The target was the FAD assembly factor SdhE from Rhodospirillales.

Target sequence: MDAKRKRLLFHCTHMGMKENDVIFGDFAQAHLMDLSDQQVEALEVLLKNNDLDLFKWVMGKAPVPPEWDTDLMKRLQTFALEAKDA

Starting binder: SEEEVLEGETEEERERRIYRKAMLAVLRYANAEEEDPEKERVARKYLRLMKKYARKKLKAFKKDMEKFYRELGDEKALRKFEKIFEEVVENN

A model of the two together, with the target as the first chain:
Amino acid sequence: MDAKRKRLLFHCTHMGMKENDVIFGDFAQAHLMDLSDQQVEALEVLLKNNDLDLFKWVMGKAPVPPEWDTDLMKRLQTFALEAKDA
Amino acid sequence: SEEEVLEGETEEERERRIYRKAMLAVLRYANAEEEDPEKERVARKYLRLMKKYARKKLKAFKKDMEKFYRELGDEKALRKFEKIFEEVVENN
């Protein structure tokens, strides 16, 4: 795992809200290595948003602003809303 | 990822892993807009695993999730969480 992805994994597991640490941390552990470089950059920028907004968008509790409704956001939502035992 | 016990895992590491998986499963279940039997099954599974491997953490888990859903302001999700927790953890 390259240095950028290592720093991003650490960020996803230390966001400051337990629920997001779990959602984003488990997402990063499962998918970070198969994200494109563009998706990695999108995730880095996305994580600068406040924690509650991130939770609501990813879990489908509020509409995603168009600027954040990227391929990466769709992957996050698919992960967060899936039913499988993972 | 589906195994109850991982080789080489300490009891403390197992508690943390089960706690995290239970939280993810409960978040997926309680925040679903429509009833989803598979999400319910997975949430029940990990709550049962918490009883087996992380019993000491159950009170803190309930408190954490209730605080979260109250701060979020999601009464429906809070009720879904409390019901499933009561059924799996408190009534058995």

All structures and changes in binding described here were computed, not measured.

## Mutant 1: R20Y

In the starting design, the first reference, binder Arg20 on helix 1 packed against target Val22 and formed a salt bridge with Asp26. Modelling judged R20Y strongly detrimental. Tyrosine kept the Val22 contact but lacked the charge to pair with Asp26, the likely cause.

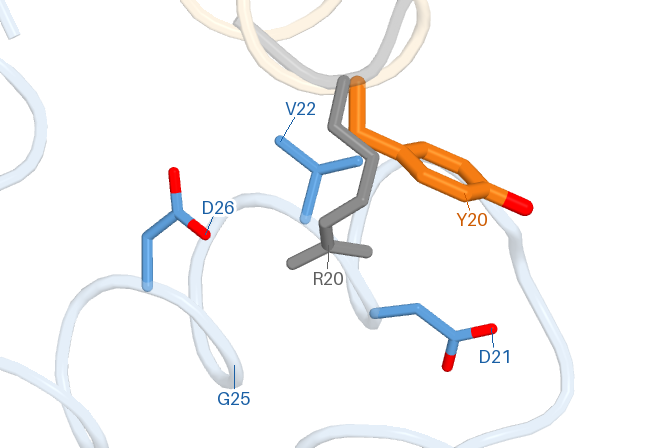
R20Y near target Val22 and Asp26, with the old side chain gray, the new one orange and target residues blue. The close-ups each come from a single predicted structure, whose polar contacts are dashed; the text follows the consensus of the predictions, so the two can differ.

## Mutant 2: L24I and Y46R

Binder Leu24 (helix 1) rested on target Val22 and Asp26, while binder Tyr46 (helix 2) hydrogen-bonded to target Asp85. Together, L24I and Y46R made for an essentially unchanged binder in the prediction. Ile24 traded target Asp26 for Phe79, and Arg46 formed a salt bridge with Asp85, apparently an even exchange overall.

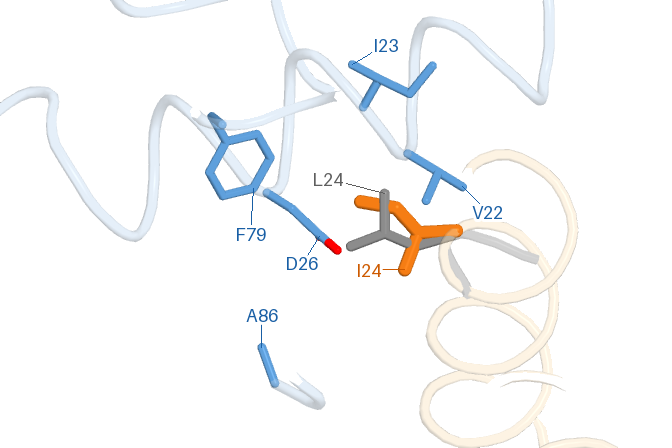
L24I with target Val22, Asp26 and Phe79.

## Mutant 3: R28L

Binder Arg28, on helix 1, hydrogen-bonded to the target backbone at Phe79 and Ala80, and both packed and paired with Glu82. With R28L, the modelled complex seemed far more loosely bound. No reliable pose emerged, plausibly because leucine could supply neither the hydrogen bonds nor the charge.

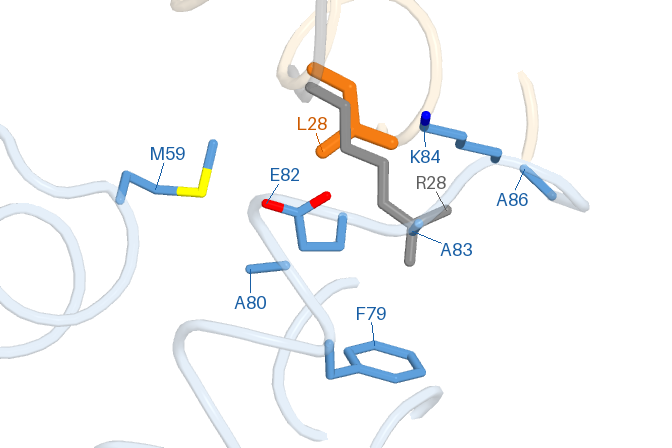
R28L with target Phe79, Ala80 and Glu82.

## Mutant 4: L27N and D64E

Binder Leu27 (helix 1) lay against target Glu19, Ile23 and Phe55; binder Asp64 (helix 3) formed a salt bridge with target Lys18. L27N with D64E was predicted to be very unfavorable for binding. The binder could not be placed with confidence. A polar amide would suit the greasy Ile23 and Phe55 poorly, but neither substitution was tested alone.

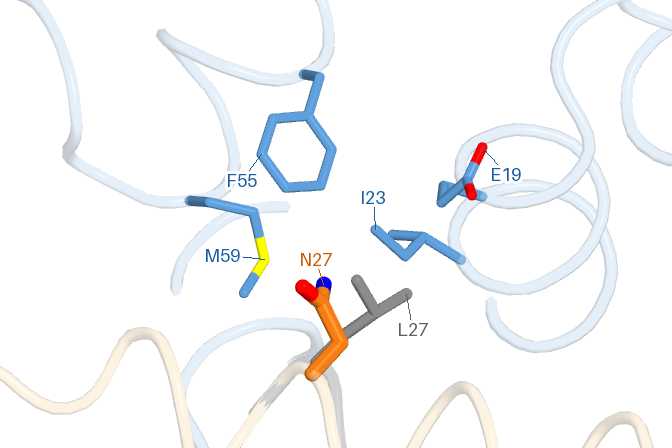
L27N near target Glu19, Ile23 and Phe55, with the mutant laid onto the earlier design's pose.

## Mutant 5: R20I

R20I replaced the binder arginine that contacted target Val22 and Asp26. Engagement with the target was expected to be severely impaired. Isoleucine still touched Val22, but the salt bridge vanished, and binder Asn31 lost target Phe55. As with tyrosine, packing alone appeared insufficient.

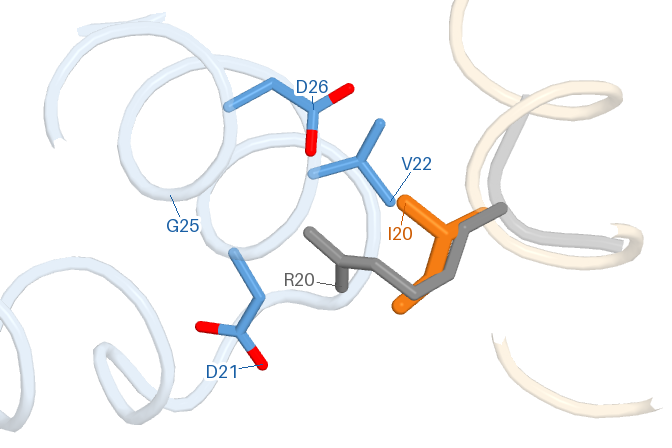
R20I with target Val22 and Asp26.

## Mutant 6: F68Y

Binder Phe68, on helix 3, nestled against target Met17, Glu19 and Phe55. The F68Y mutant was computed to bind far worse. Tyrosine kept those neighbors; elsewhere, binder Glu33 paired with target Lys61 and binder Asn31 left target Phe55. These contacts did not explain the loss, though a hydroxyl may have been costly to bury here.

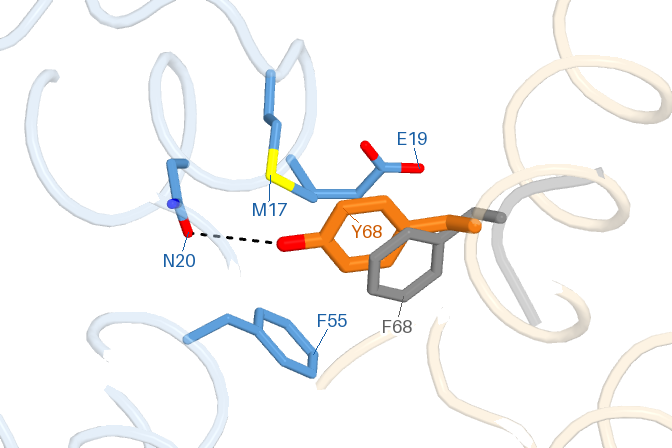
F68Y with target Met17, Glu19 and Phe55.

## Mutant 7: K39D

Binder Lys39, on helix 2, hydrogen-bonded to the backbone of target Leu81 and leaned on Ala83. K39D made for a much worse predicted binder. Aspartate only grazed Ala83, and binder Arg28 lost its salt bridge to target Glu82. The short acid could not donate lysine's hydrogen bond and probably disfavored the nearby glutamate.

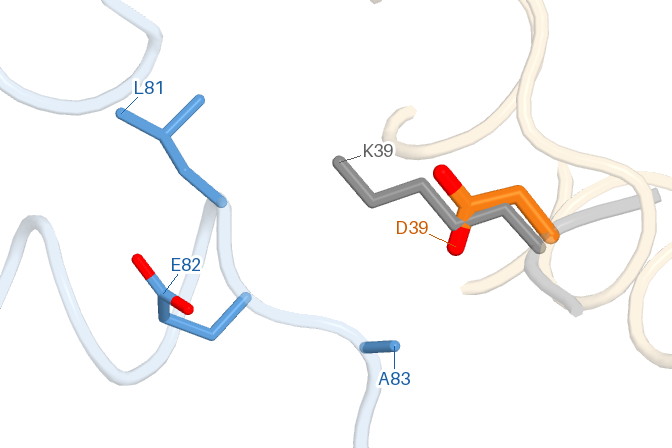
K39D with target Leu81, Glu82 and Ala83.

## Mutant 8: E38I and D64W

Binder Glu38 (helix 2) packed on target Ala83, and binder Asp64 paired with target Lys18. With E38I and D64W, the modelled complex seemed more tightly bound, and this mutant became the reference. Ile38 touched target Ala83 and Lys84, while Trp64 packed against Lys18 and hydrogen-bonded to target Glu19. Added packing may have outweighed the lost salt bridge, though the credit could not be divided.

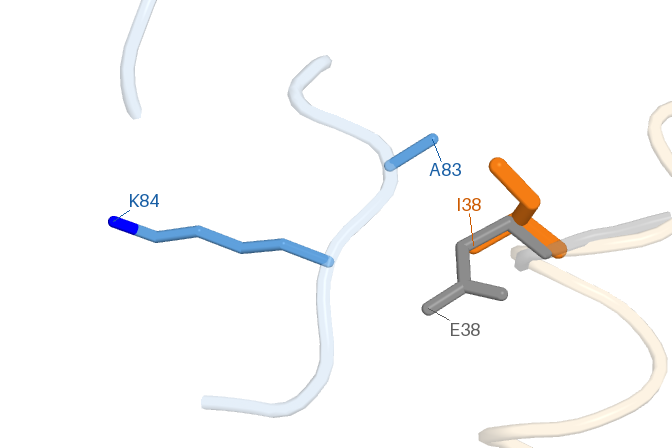
E38I with target Ala83 and Lys84.

## Mutant 9: W64H

The binder's new Trp64 lay against target Lys18 and bonded to Glu19. W64H was predicted to be favorable for binding, and the reference now carried Ile38 and His64. Histidine made the same contacts, which left the gain unexplained; perhaps a smaller, more polar ring sat more comfortably between charged residues.

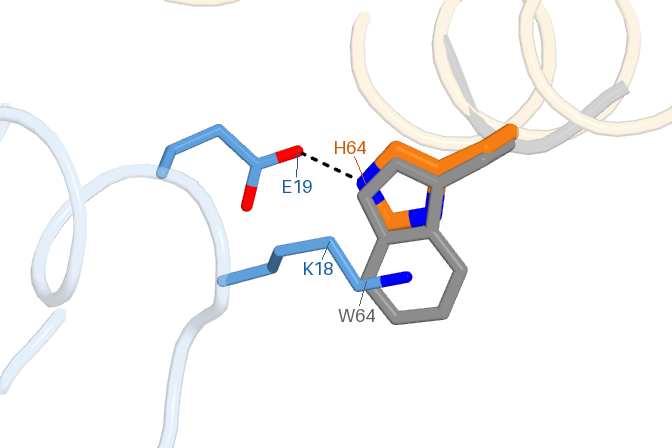
W64H with target Lys18 and Glu19.

## Mutant 10: E33I

Binder Glu33, in a loop, only brushed target Lys61. With E33I, engagement was expected to be preserved, and the reference stood. Isoleucine skimmed target Gly60 instead, suggesting a position too peripheral to matter much.

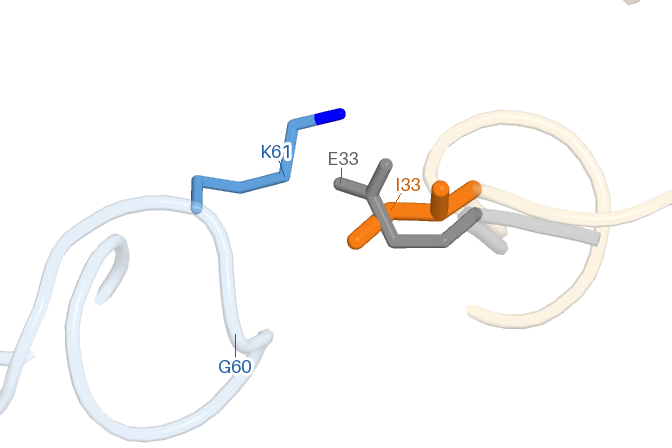
E33I with target Gly60 and Lys61.

## Mutant 11: K39M and F68I

Binder Lys39 held target Leu81 and Ala83, and binder Phe68 covered target Met17, Glu19 and Phe55. Modelling judged K39M with F68I detrimental. Met39 packed along target Leu81, Glu82 and Ala83 without the backbone hydrogen bond. Ile68 fell short of Met17, and binder His64 no longer packed on target Lys18. Either substitution could have been responsible.

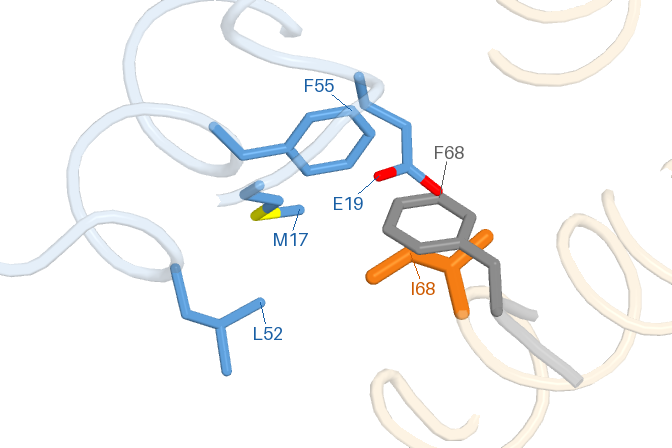
F68I with target Met17, Glu19 and Phe55.

## Mutant 12: E33Q and D36F

The binder's loop residues Glu33 and Asp36 lightly touched target Lys61 and Ala83, respectively. E33Q with D36F left predicted binding about the same, and neither was kept. Gln33 hydrogen-bonded to the backbone of target Gly60, while Phe36 still hardly reached Ala83. A bond at this exposed edge may have been worth little more than one to water.

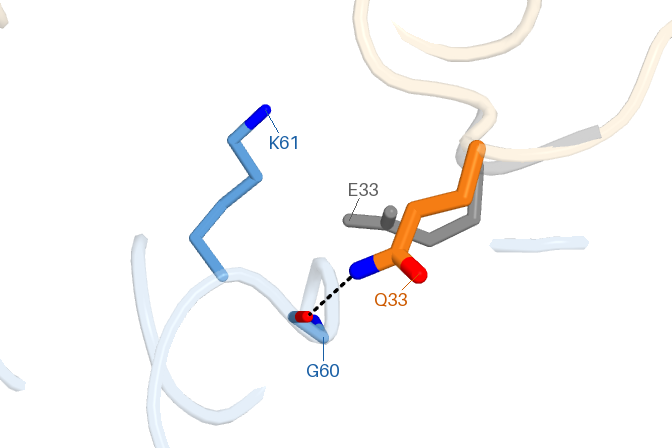
E33Q with target Gly60 and Lys61.

## Mutant 13: I38V

Binder Ile38 rested on target Ala83 in the reference. With I38V, the modelled complex seemed just as tightly bound, and isoleucine stayed. Valine kept the contact, so the extra methyl group was apparently dispensable.

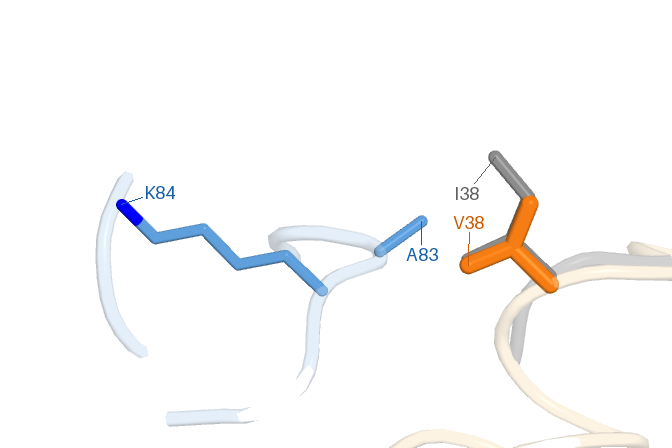
I38V with target Ala83 and Lys84.

## Mutant 14: S1A and E33Q

Binder Ser1 had no lasting contact with the target, and binder Glu33 grazed target Lys61. S1A with E33Q was computed to be neutral for binding and was not adopted. Ala1 remained uninvolved, and Gln33 again bonded to the backbone of target Gly60, seemingly to little benefit.

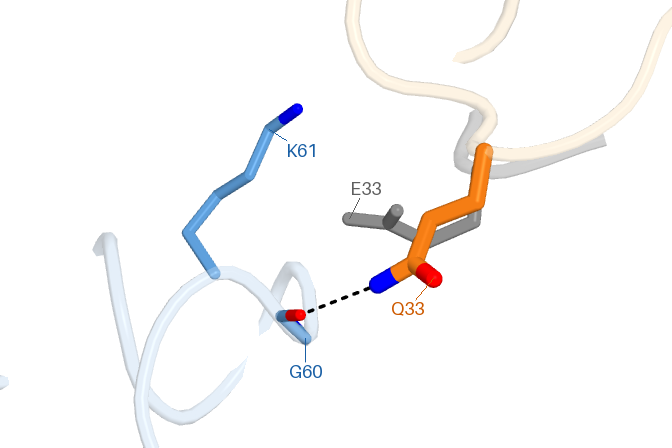
E33Q beside target Gly60 and Lys61.

## Mutant 15: H64Q

Binder His64 packed on target Lys18 and hydrogen-bonded to Glu19. With H64Q, engagement was expected to be impaired. Glutamine kept the hydrogen bond but lost the packing, and new contacts from binder Asn31 and Leu72 to target Phe55 did not compensate. A flat ring against the lysine, which tryptophan had also provided, probably mattered.

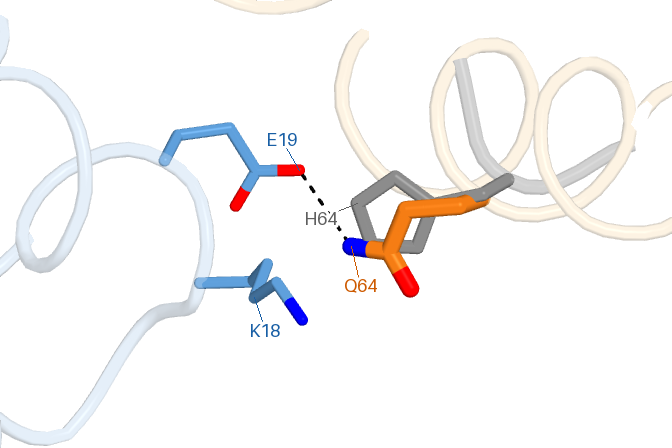
H64Q with target Lys18 and Glu19.

## Mutant 16: R28E

R28E reversed the charge of the binder residue holding target Phe79, Ala80 and Glu82. The prediction was strongly detrimental. No trustworthy pose was found. Glutamate could not donate hydrogen bonds to backbone carbonyls and would likely have repelled Glu82.

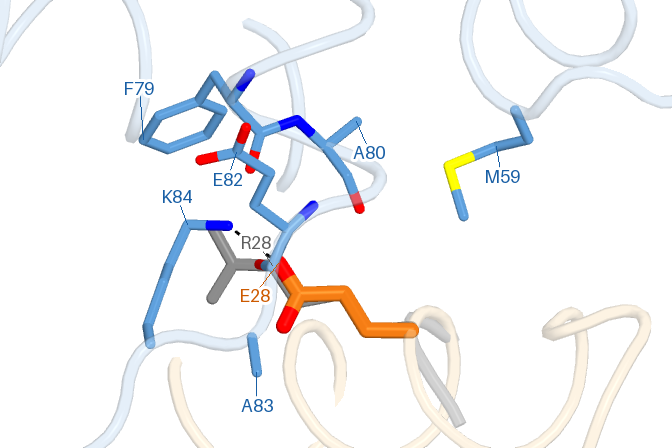
R28E with target Phe79, Ala80 and Glu82.

## Mutant 17: R20K and F68G

Binder Arg20 contacted target Val22 and Asp26, and binder Phe68 met target Met17, Glu19 and Phe55. R20K with F68G made for a far worse predicted binder. Lys20 retained Val22 but, despite its charge, missed Asp26. Gly68 made no stable contact and may also have loosened its helix. Both losses could have contributed.

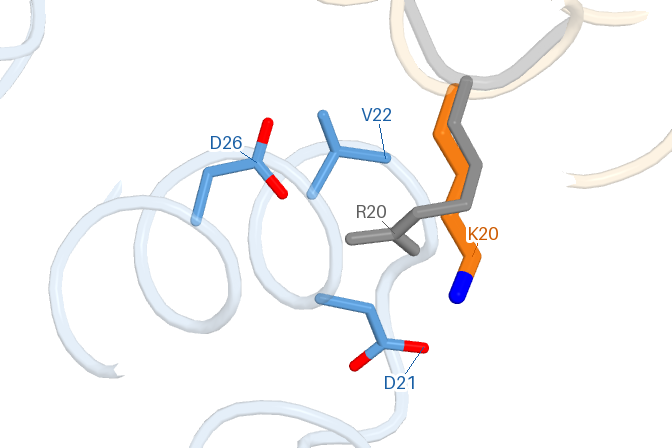
R20K with target Val22 and Asp26.

## Mutant 18: R28N

R28N put a short amide in place of the binder arginine that spanned target Phe79, Ala80 and Glu82. The modelled complex seemed much more loosely bound. Asn28 bonded to the Ala80 backbone and touched target Leu81, but missed Phe79 and Glu82. Binder Leu24 and Lys39 also lost contacts, suggesting that the arginine had steadied the surrounding interface.

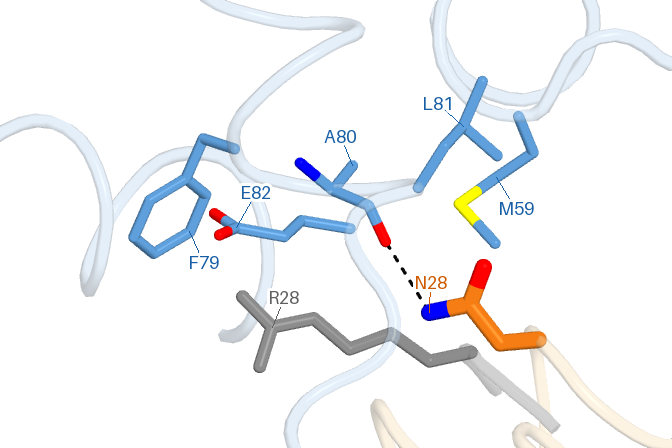
R28N with target Phe79, Ala80, Leu81 and Glu82.

## Mutant 19: R20K and R28M

Binder Arg20 and Arg28 formed salt bridges with target Asp26 and Glu82, respectively, and Arg28 also bonded to the target backbone. R20K with R28M was predicted to be highly unfavorable for binding. Lys20 merely packed on target Val22, and Met28 on Ala80. Long side chains apparently could not stand in for the guanidinium groups, although the separate costs were unknown.

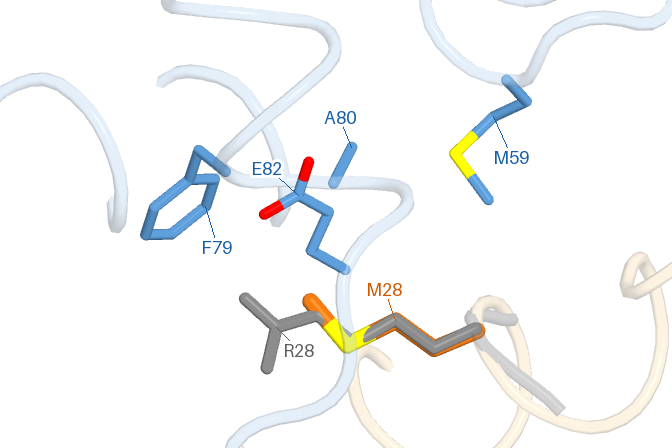
R28M with target Phe79, Ala80 and Glu82.

## What the predictions favored

The best design was mutant 9, which differed from the start by E38I and D64H and was predicted to bind far better.

Final binder: SEEEVLEGETEEERERRIYRKAMLAVLRYANAEEEDPIKERVARKYLRLMKKYARKKLKAFKKHMEKFYRELGDEKALRKFEKIFEEVVENN

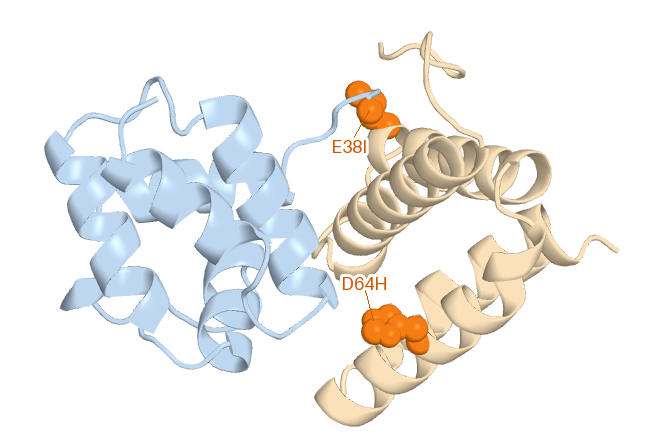
The final complex, with the target pale blue, the binder pale orange and the side chains that differ from the start as orange spheres.

The predictions favored a binder with hydrogen-bond donors for the target's acids and exposed backbone: Arg20 for target Asp26, Arg28 for target Phe79, Ala80 and Glu82, and Lys39 for target Leu81. Every mutant that altered one of these fared worse, even when lysine replaced Arg20, although lysine was only tried alongside other changes.

They also favored nonpolar cover around target Phe55, supplied by binder Phe68 and, less certainly, Leu27. At binder position 64, a ring that could both lie on target Lys18 and bond to Glu19 was preferred, histidine above tryptophan. Isoleucine or valine served at binder position 38 against target Ala83, while positions 1, 24, 33, 36 and 46 tolerated the substitutions tried.

The predictions argued against acids at binder positions 28 and 39, near target Glu82, against a hydroxyl on the ring at 68, and against trading either arginine's polar contacts for packing alone.